The target was a bacterial SCP2 sterol-binding domain-containing protein.

Target sequence: MAEGELSPQEIMDRIPAAFQPEKAQGVTAIFQWDISGPTGGHWYVEIKDGTCEVHDGDAASPNITLTLGDENFVKLLSGRLDGTMAFMTGKLKIKGDMGLAMKLQQLFRISA

Starting nanobody, numbered sequentially along the chain: QVQLQESGGGLVQPGGSLRLSCSASGSISSISILGWYRQALGKQRELVANINSDGDTDYIDSVKGRFTISRDNAKNMVYLQMNSLKPEDTAVYFCNARPRGRIFFSDEYDYWGQGTQVTVSS

Folding the sequences together gives this model.
Amino acid sequence: MAEGELSPQEIMDRIPAAFQPEKAQGVTAIFQWDISGPTGGHWYVEIKDGTCEVHDGDAASPNITLTLGDENFVKLLSGRLDGTMAFMTGKLKIKGDMGLAMKLQQLFRISA
Amino acid sequence: QVQLQESGGGLVQPGGSLRLSCSASGSISSISILGWYRQALGKQRELVANINSDGDTDYIDSVKGRFTISRDNAKNMVYLQMNSLKPEDTAVYFCNARPRGRIFFSDEYDYWGQGTQVTVSS
Repeated sequence: MAEGELSPQEIMDRIPAAFQPEKAQGVTAIFQWDISGPTGGHWYVEIKDGTCEVHDGDAASPNITLTLGDENFVKLLSGRLDGTMAFMTGKLKIKGDMGLAMKLQQLFRISA
Repeated sequence: QVQLQESGGGLVQPGGSLRLSCSASGSISSISILGWYRQALGKQRELVANINSDGDTDYIDSVKGRFTISRDNAKNMVYLQMNSLKPEDTAVYFCNARPRGRIFFSDEYDYWGQGTQVTVSS
């Protein structure tokens, strides 16, 4: 475990508290996160008009699927990996609605 | 605040080398990612290379193996060593700094330098 870093599970546990309902007006979306590696897993984040829930496993019909390794996921969510660079270099694979990927910064508040 | 100023651009023949420097006013310890972008005439600005606070580096495929990004925190400097330059590397190169707390795809509050011209031509 990296020093002082949250694991993917710990990050997912904190997603609902990081959610900004005031920035999610009119947003209904399911974000599938497929995280590989020893601390990885599958989770989906469901946003319905101002609420946010995180579930283990695979959604039946996600609007977008984000696939990356566990170390890269932790870096991405801690601001140490640029999302555009990760996508362009193949570290982050995105299937589905790319516009939803671009909304992630607005939907969640990440403390430094 | 962080202000960025690039230097080291110029005219070079294909196969040549240039080293770009970017100086920051203020402390870059509040910056999570430092990087270089470039914009060729008539094209959108594109990410070239970046380096995070842990020293991890990333490069787009077209420059990997030819360009090296590095930083010197004591001097508030970031560098881009460009080797084996090609005509398609001709662009204005911009230094970029992303504040802590900015993640995913947004560069909304990044700091940008003014750019330095790199021209690769015989």

Binding was never measured; every structure and outcome here came from computational prediction.

## Candidate 1: I103F

In the binder's CDR3, I103 lay against target L77, G79 and I110. What I103F did, basically, was reduce predicted binding. The pose shifted, and F103 took over the contacts with target L76, L104 and Q105 and the backbone hydrogen bond to G83 that its neighbor F104 had made. The larger ring probably pushed the loop into a less favorable arrangement. The starting design remained the parent.

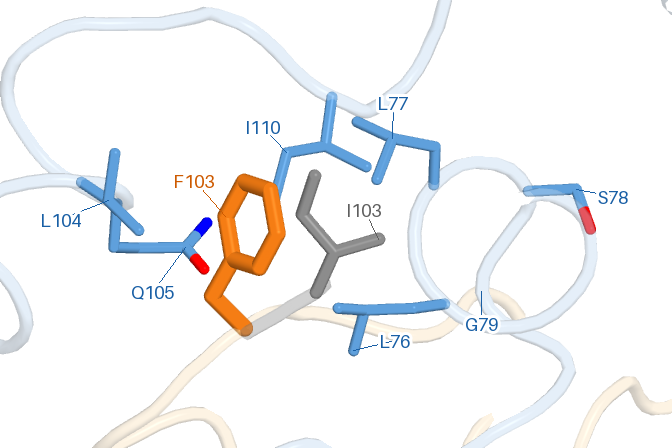
I103F near target L76, L77, L104, Q105 and I110, with the old side chain gray, the new one orange and target residues blue. Throughout, dashed lines are the polar contacts of just the one model drawn; some don't hold up in repeat predictions, and the text doesn't count them.

## Candidate 2: S32I+S106G

S32 in CDR1 hydrogen-bonded to the backbone of target G79, and S106 in CDR3 rested on target Q105. Upon S32I+S106G, the complex was predicted to form more readily. I32 packed against target G79 and R80, G106 only grazed T84 and Q105, and binder F104 gained a contact with target W33. Added nonpolar contact or a more pliable CDR3 could have helped, but neither mutation was tested alone. This candidate became the parent.

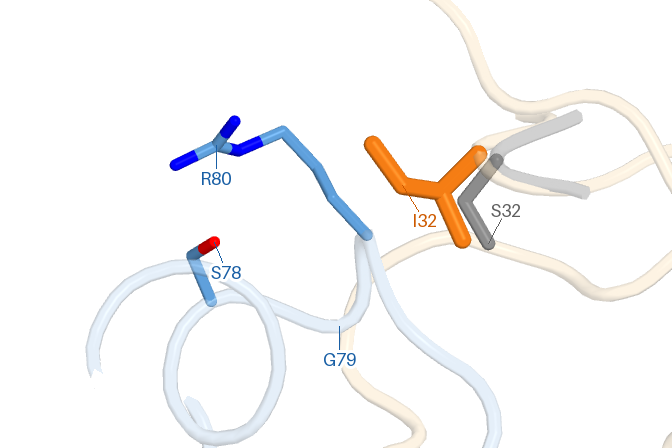
S32I beside target S78, G79 and R80.

## Candidate 3: F105I+G106I

Binder F105 sat among target G83, T84, L92, I94, A101 and M102, while G106 brushed T84 and Q105. Computed against the parent, the outcome was strongly negative for binding. I105 made only glancing contact with target T84 and M102, I106 leaned on Q105, and binder residues 103 and 104 changed partners. Isoleucine probably could not fill the ring's hydrophobic site, although bulk at 106 may also have interfered. Neither mutation was kept.

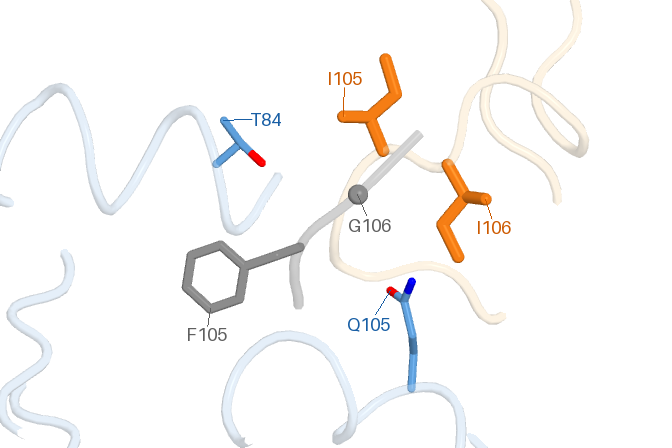
F105I+G106I near target T84 and Q105, with the old binder laid onto the new pose.

## Candidate 4: F104V

Binder F104 packed against target W33, L76, L77 and L104, and its backbone hydrogen-bonded to that of G83. With valine there, predicted affinity fell sharply. V104 bonded to target T84 instead and touched L92. Binder G101 and R102 found new polar partners, but I33, N52 and I103 each lost a contact. In this parent, removing the ring seemed to let the loop settle where it left the hydrophobic patch poorly covered. The parent stood.

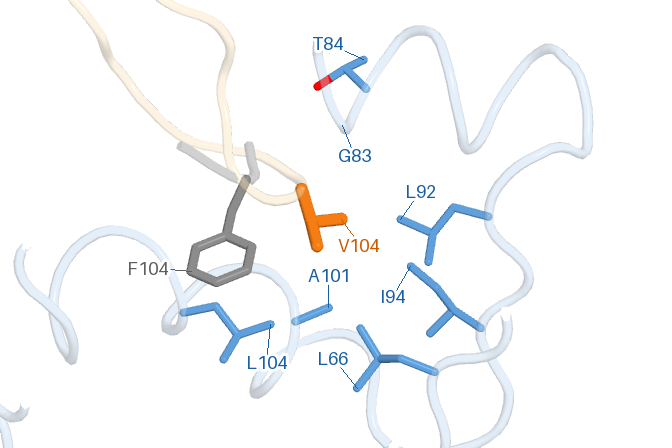
F104V with target G83, T84, L92, I94 and L104.

## Candidate 5: I32F+Y59W

Binder I32 covered target G79 and R80, and Y59 in CDR2 lay just within reach of target M85 and T89. What this pair did was cut predicted binding substantially. F32 touched target S78 and G79 but no longer R80, while W59 stayed as peripheral as the tyrosine. The ring at 32 may have fitted this loop less well, though so small a change in contacts hardly explained the drop. Both mutations were discarded.

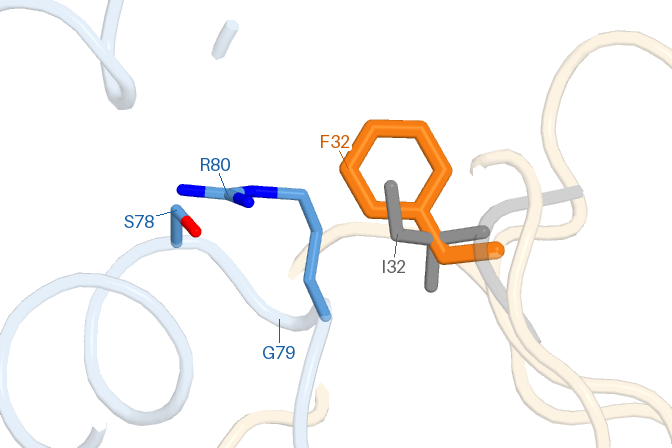
I32F beside target S78, G79 and R80.

## Candidate 6: I33H+D56M

I33 in CDR1 lay along target R80, L81 and D82, and D56 in CDR2 formed a salt bridge with target K75. Upon I33H+D56M, the modelled complex formed far less readily. No reliable pose emerged, so new contacts could not be read. The pair made a nonpolar contact more polar and removed a charge partner, and either could have been costly. The parent was unchanged.

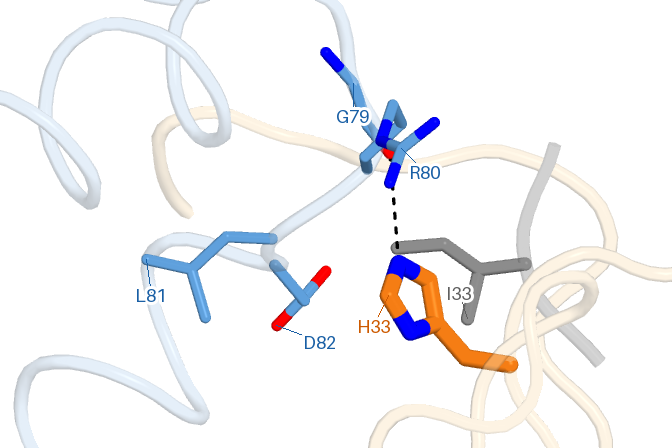
I33H with target G79, R80, L81 and D82.

## Candidate 7: N52Q

N52 in CDR2 packed against target R80 and hydrogen-bonded to its backbone. Compared with the parent, N52Q was heavily unfavorable for computed binding. The binder could no longer be placed with confidence. Since glutamine offers the same amide one carbon farther out, the site probably depended on asparagine's short reach. N52 was retained.

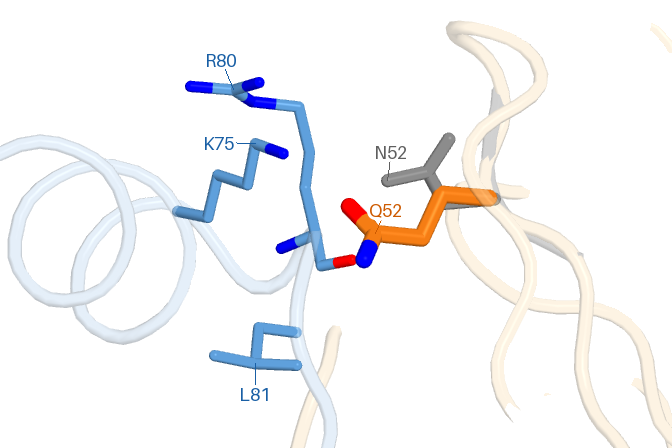
N52Q near target K75, R80 and L81, with the variant laid onto the earlier design's pose.

## Candidate 8: D58S+F104V

D58 in CDR2 touched target M85 and formed a salt bridge with K91, while binder F104 occupied the patch of target W33, L76, L77 and L104. Predicted affinity went far down, and the pose was uncertain. Serine could not have preserved the charge pair, but F104V had already been damaging alone in this parent, so the cost of D58S was unresolved. Neither was carried forward.

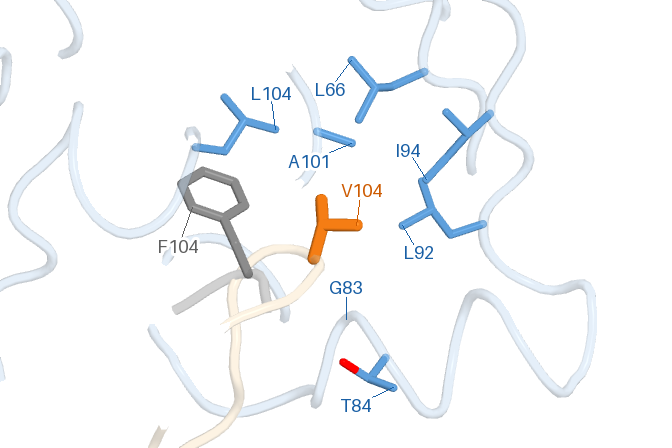
F104V with target L66, G83, T84, L92 and I94.

## Candidate 9: R102L+I103Y

In CDR3, R102 skimmed target G79 and I110, and I103 packed against target L77 and I110. The two mutations greatly weakened predicted binding. L102 moved onto target L77, F108 and I110, Y103 made only a backbone hydrogen bond with G83, and binder F105 reached target F87. As with I103F, an aromatic residue at 103 accompanied a rearranged loop, suggesting a poor fit, although R102L could have contributed. The parent stayed.

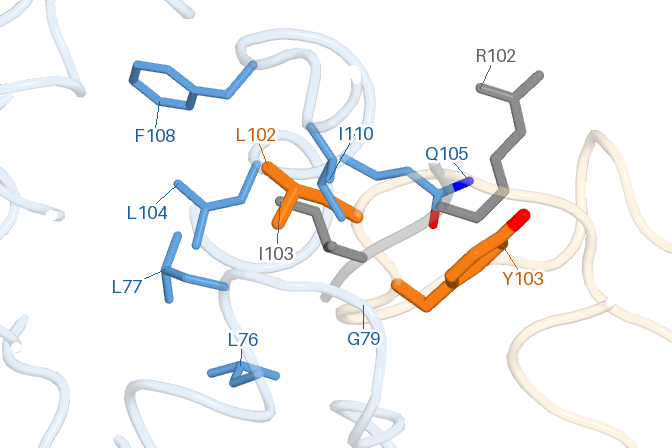
R102L+I103Y with target L76, L77, F108 and I110.

## Candidate 10: N52R+G106H

Binder N52 held the backbone of target R80, and G106 had only a light contact with target T84 and Q105. With N52R+G106H, the complex was computed to form much less readily, and no dependable pose was found. Arginine would have put a long, positive side chain beside target R80, plausibly compounding the length problem of N52Q. The histidine's share was unknown, and both were dropped.

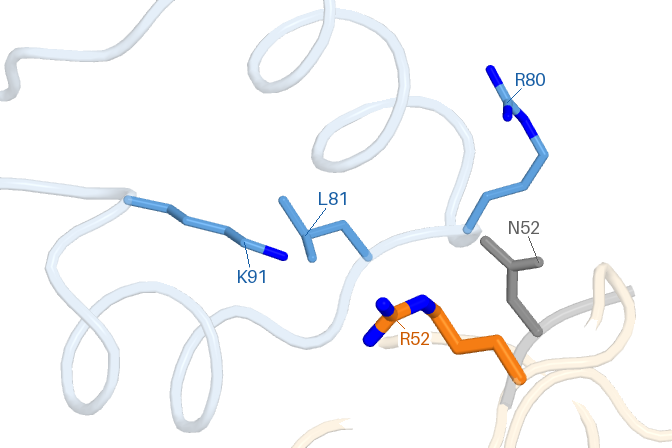
N52R near target R80, L81 and K91.

## Candidate 11: D54S+D56E

These CDR2 aspartates formed salt bridges, D54 with target R80 and D56 with target K75. Against the parent, the computed outcome was strongly negative. E56 kept its bridge, S54 had no lasting contact, and binder F104 traded target W33 for I110. Leaving R80 with neither a charge partner nor packing from position 54 was a plausible cause, but it was not isolated. The pair was not adopted.

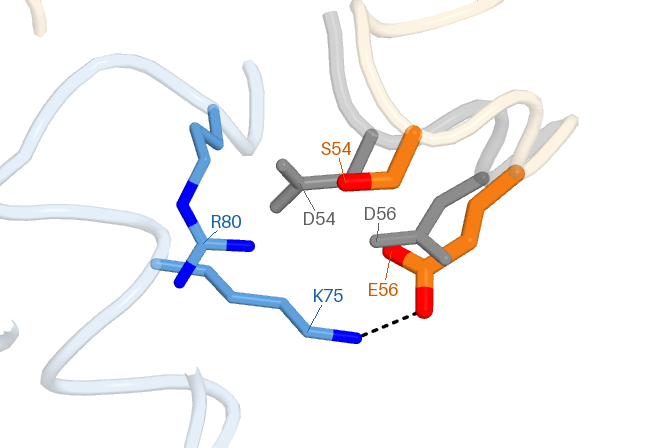
D54S+D56E with target K75 and R80.

## Candidate 12: Y59L+G101F

Both binder residues were marginal contacts, Y59 with target M85 and T89, and G101 in CDR3 with target I110. Modelled affinity dropped steeply, leaving no trustworthy pose. The old contacts did not explain this. Glycine may have allowed a close approach or backbone turn that phenylalanine could not, or Y59 may have supported the nanobody's own structure. The parent was retained.

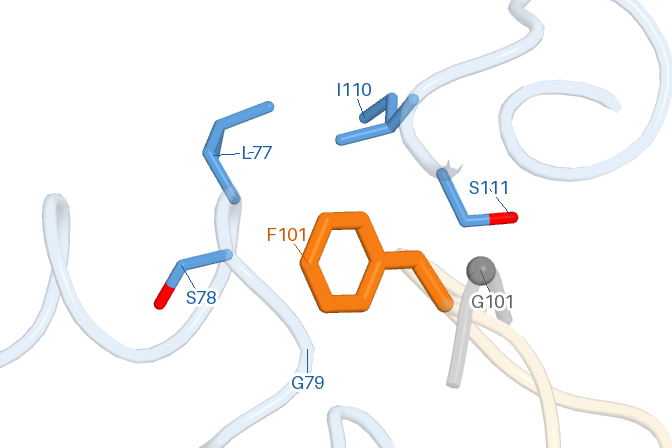
G101F near target L77, G79, I110 and S111.

## Candidate 13: F105Y

Binder F105 filled the site lined by target G83, T84, L92, I94, A101 and M102. What adding a hydroxyl did was lower predicted binding. Y105 left that site and merely brushed target T84 and Q105, while binder F104 lost target W33 and L76. The site probably had neither room nor a partner for a polar tip. Together with the F105I pair, this suggested a need for both phenylalanine's shape and its nonpolar character, and F105 stayed.

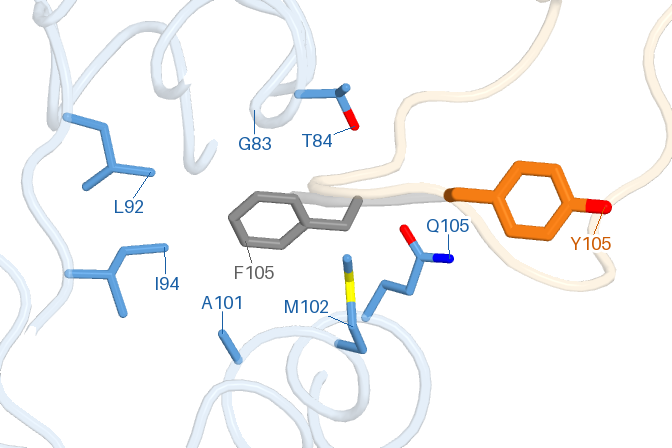
F105Y with target T84, L92, I94, A101, M102 and Q105.

## Candidate 14: D56N+Y59R+F104I

Binder D56 paired with target K75, Y59 grazed target M85 and T89, and F104 covered target W33, L76, L77 and L104. Upon these three mutations, the predicted complex formed far less readily, and its geometry was unreliable. Neutralizing 56 and adding arginine probably suited the target's nearby lysines poorly, while the ring at 104 was lost as well. The effects could not be separated, and none of the mutations was kept.

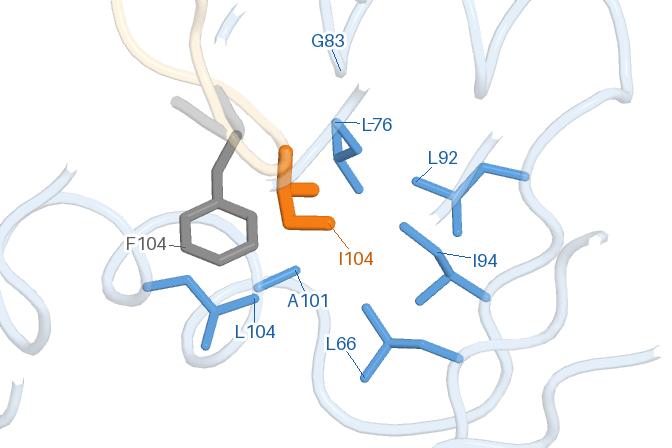
F104I with target L76, G83, L92, I94 and L104.

## Candidate 15: D54L+R98K

Binder D54 formed a salt bridge with target R80, and R98 in CDR3 formed one with target D82. Computed against the parent, binding was essentially flat. L54 packed against R80, and K98 kept the bridge to D82. Binder N50 gained target M85, and G101 gained a backbone hydrogen bond with target I110. Packing may have substituted for charge at 54, or the two mutations may have offset each other. The parent was not replaced.

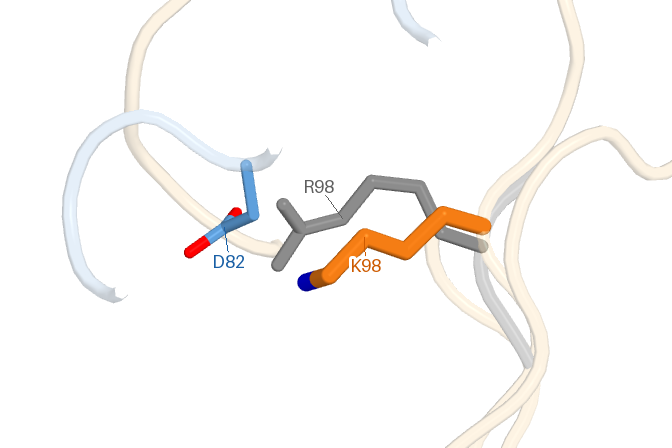
R98K beside target D82.

## Candidate 16: D56E+R98K+F104V

Binder D56 and R98 bridged to target K75 and D82 respectively, and F104 lay on target W33, L76, L77 and L104. Predicted affinity rose sharply. E56 and K98 preserved both salt bridges. V104 packed against target G79 and D82 and, unlike in candidate 4, kept the backbone bond to G83. Binder I103 gained target L76, while G101 and R102 hydrogen-bonded to the backbones of target I110 and Q105, although F105 lost T84.

Each mutation had appeared earlier without a predicted gain, so the benefit apparently depended on the combination. The altered salt bridges may have positioned the binder so that I103 could cover part of the patch the ring had vacated. This candidate became the parent.

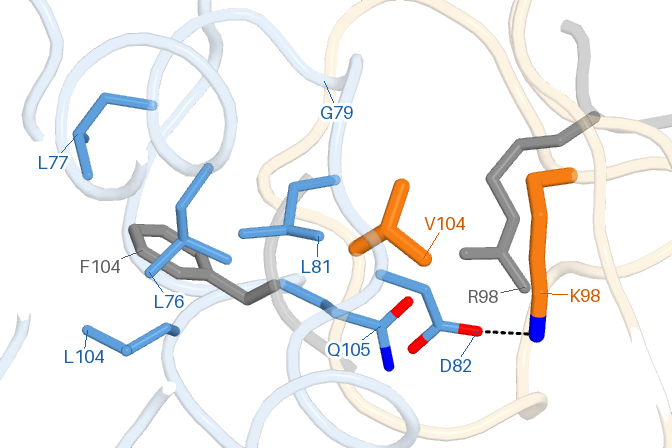
F104V and R98K with target L76, L77, G79, D82 and L104.

## Candidate 17: K98G+V104A

Binder K98 paired with target D82, and V104 packed against target G79 and D82 while bonding to the G83 backbone. What K98G+V104A did was reduce predicted binding severely. G98 made no stable contact, and A104 only skimmed target L76, L77 and Q105. Binder R102 and Y109 lost their contacts with target Q105, and F105 lost M102. Stripping two partners from D82 at once probably loosened the whole loop. Both mutations were discarded.

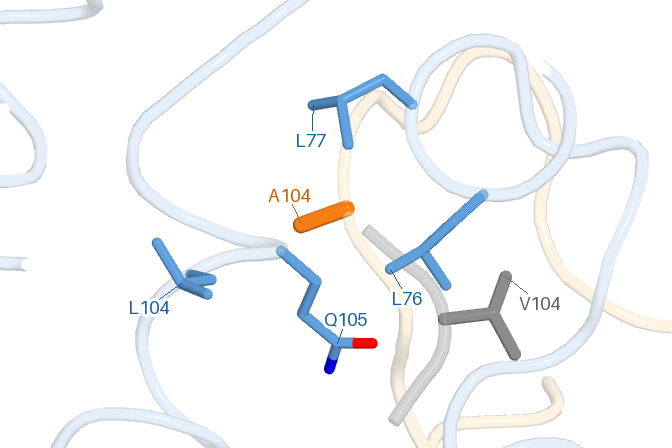
V104A near target L76, L77, L104 and Q105, with the old binder laid onto the new pose.

## Candidate 18: Y109G

Y109 in the binder's CDR3 rested against target Q105. Upon Y109G, the complex was predicted to form more readily. G109 had no persistent target contact, but binder E108 gained a backbone hydrogen bond to Q105, and R102 switched from hydrogen bonding to packing against it. Removing the ring probably gave the loop room or flexibility to settle around Q105. The mutation was kept.

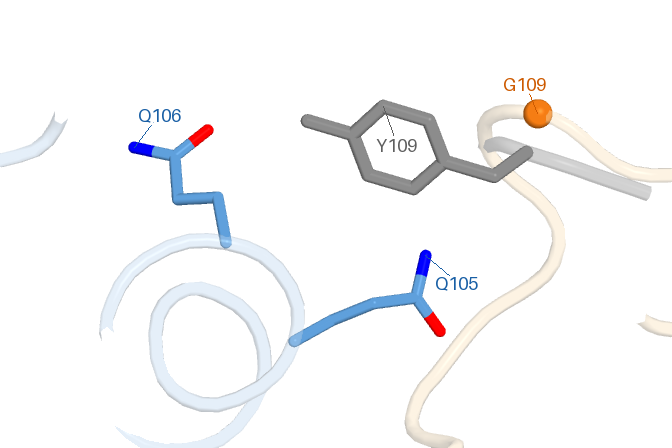
Y109G near target Q105 and Q106.

## The resulting design and the target's preferences

Candidate 18 was the best design overall, carrying S32I+D56E+R98K+F104V+S106G+Y109G. Its predicted binding was far better than that of the start, and its interface was modelled with confidence.

Final sequence: QVQLQESGGGLVQPGGSLRLSCSASGSISSIIILGWYRQALGKQRELVANINSDGETDYIDSVKGRFTISRDNAKNMVYLQMNSLKPEDTAVYFCNAKPRGRIVFGDEGDYWGQGTQVTVSS

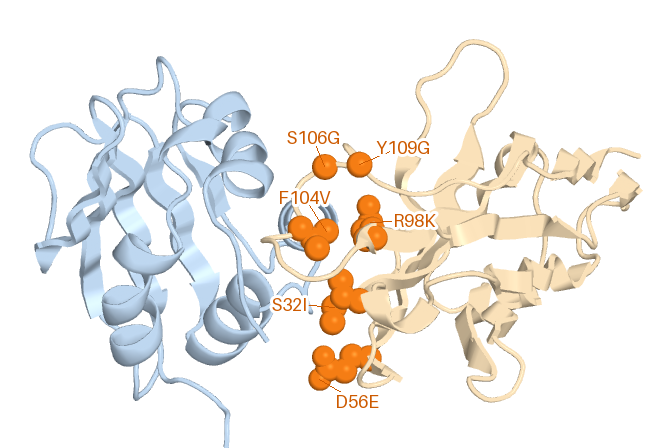
The final complex, with the target pale blue, the binder pale orange and side chains that differ from the start as orange spheres.

The predictions favored two hydrophobic anchors in CDR3: isoleucine at 103 against target L76, L77, L104, F108 and I110, and phenylalanine at 105 against target L92, I94, A101 and M102. Valine at 104 was favored only alongside E56 and K98. Glycines at 101, 106 and 109 accompanied a loop that bonded through its backbone to target G83, T84, Q105 and I110.

Around these anchors, the models favored complementary charges: acidic binder residues at 54, 56 and 58 facing target R80, K75 and K91, and a basic residue at 98 facing D82. Leucine at 54 appeared tolerable when paired with K98. The short amide of N52 suited the target's R80 backbone, I32 and I33 covered the loop from G79 to D82, and framework L47 and I60 met target M85 and M88.

The predictions argued most directly against a longer side chain at 52, an aromatic ring at 103 and a polar tip at 105. Less certainly, because they came in combinations, they disfavored bulk at 101 or 106 and the removal of a salt bridge with nothing in its place. Overall, they favored keeping the anchors and charge pairs while leaving the rest of CDR3 room to settle.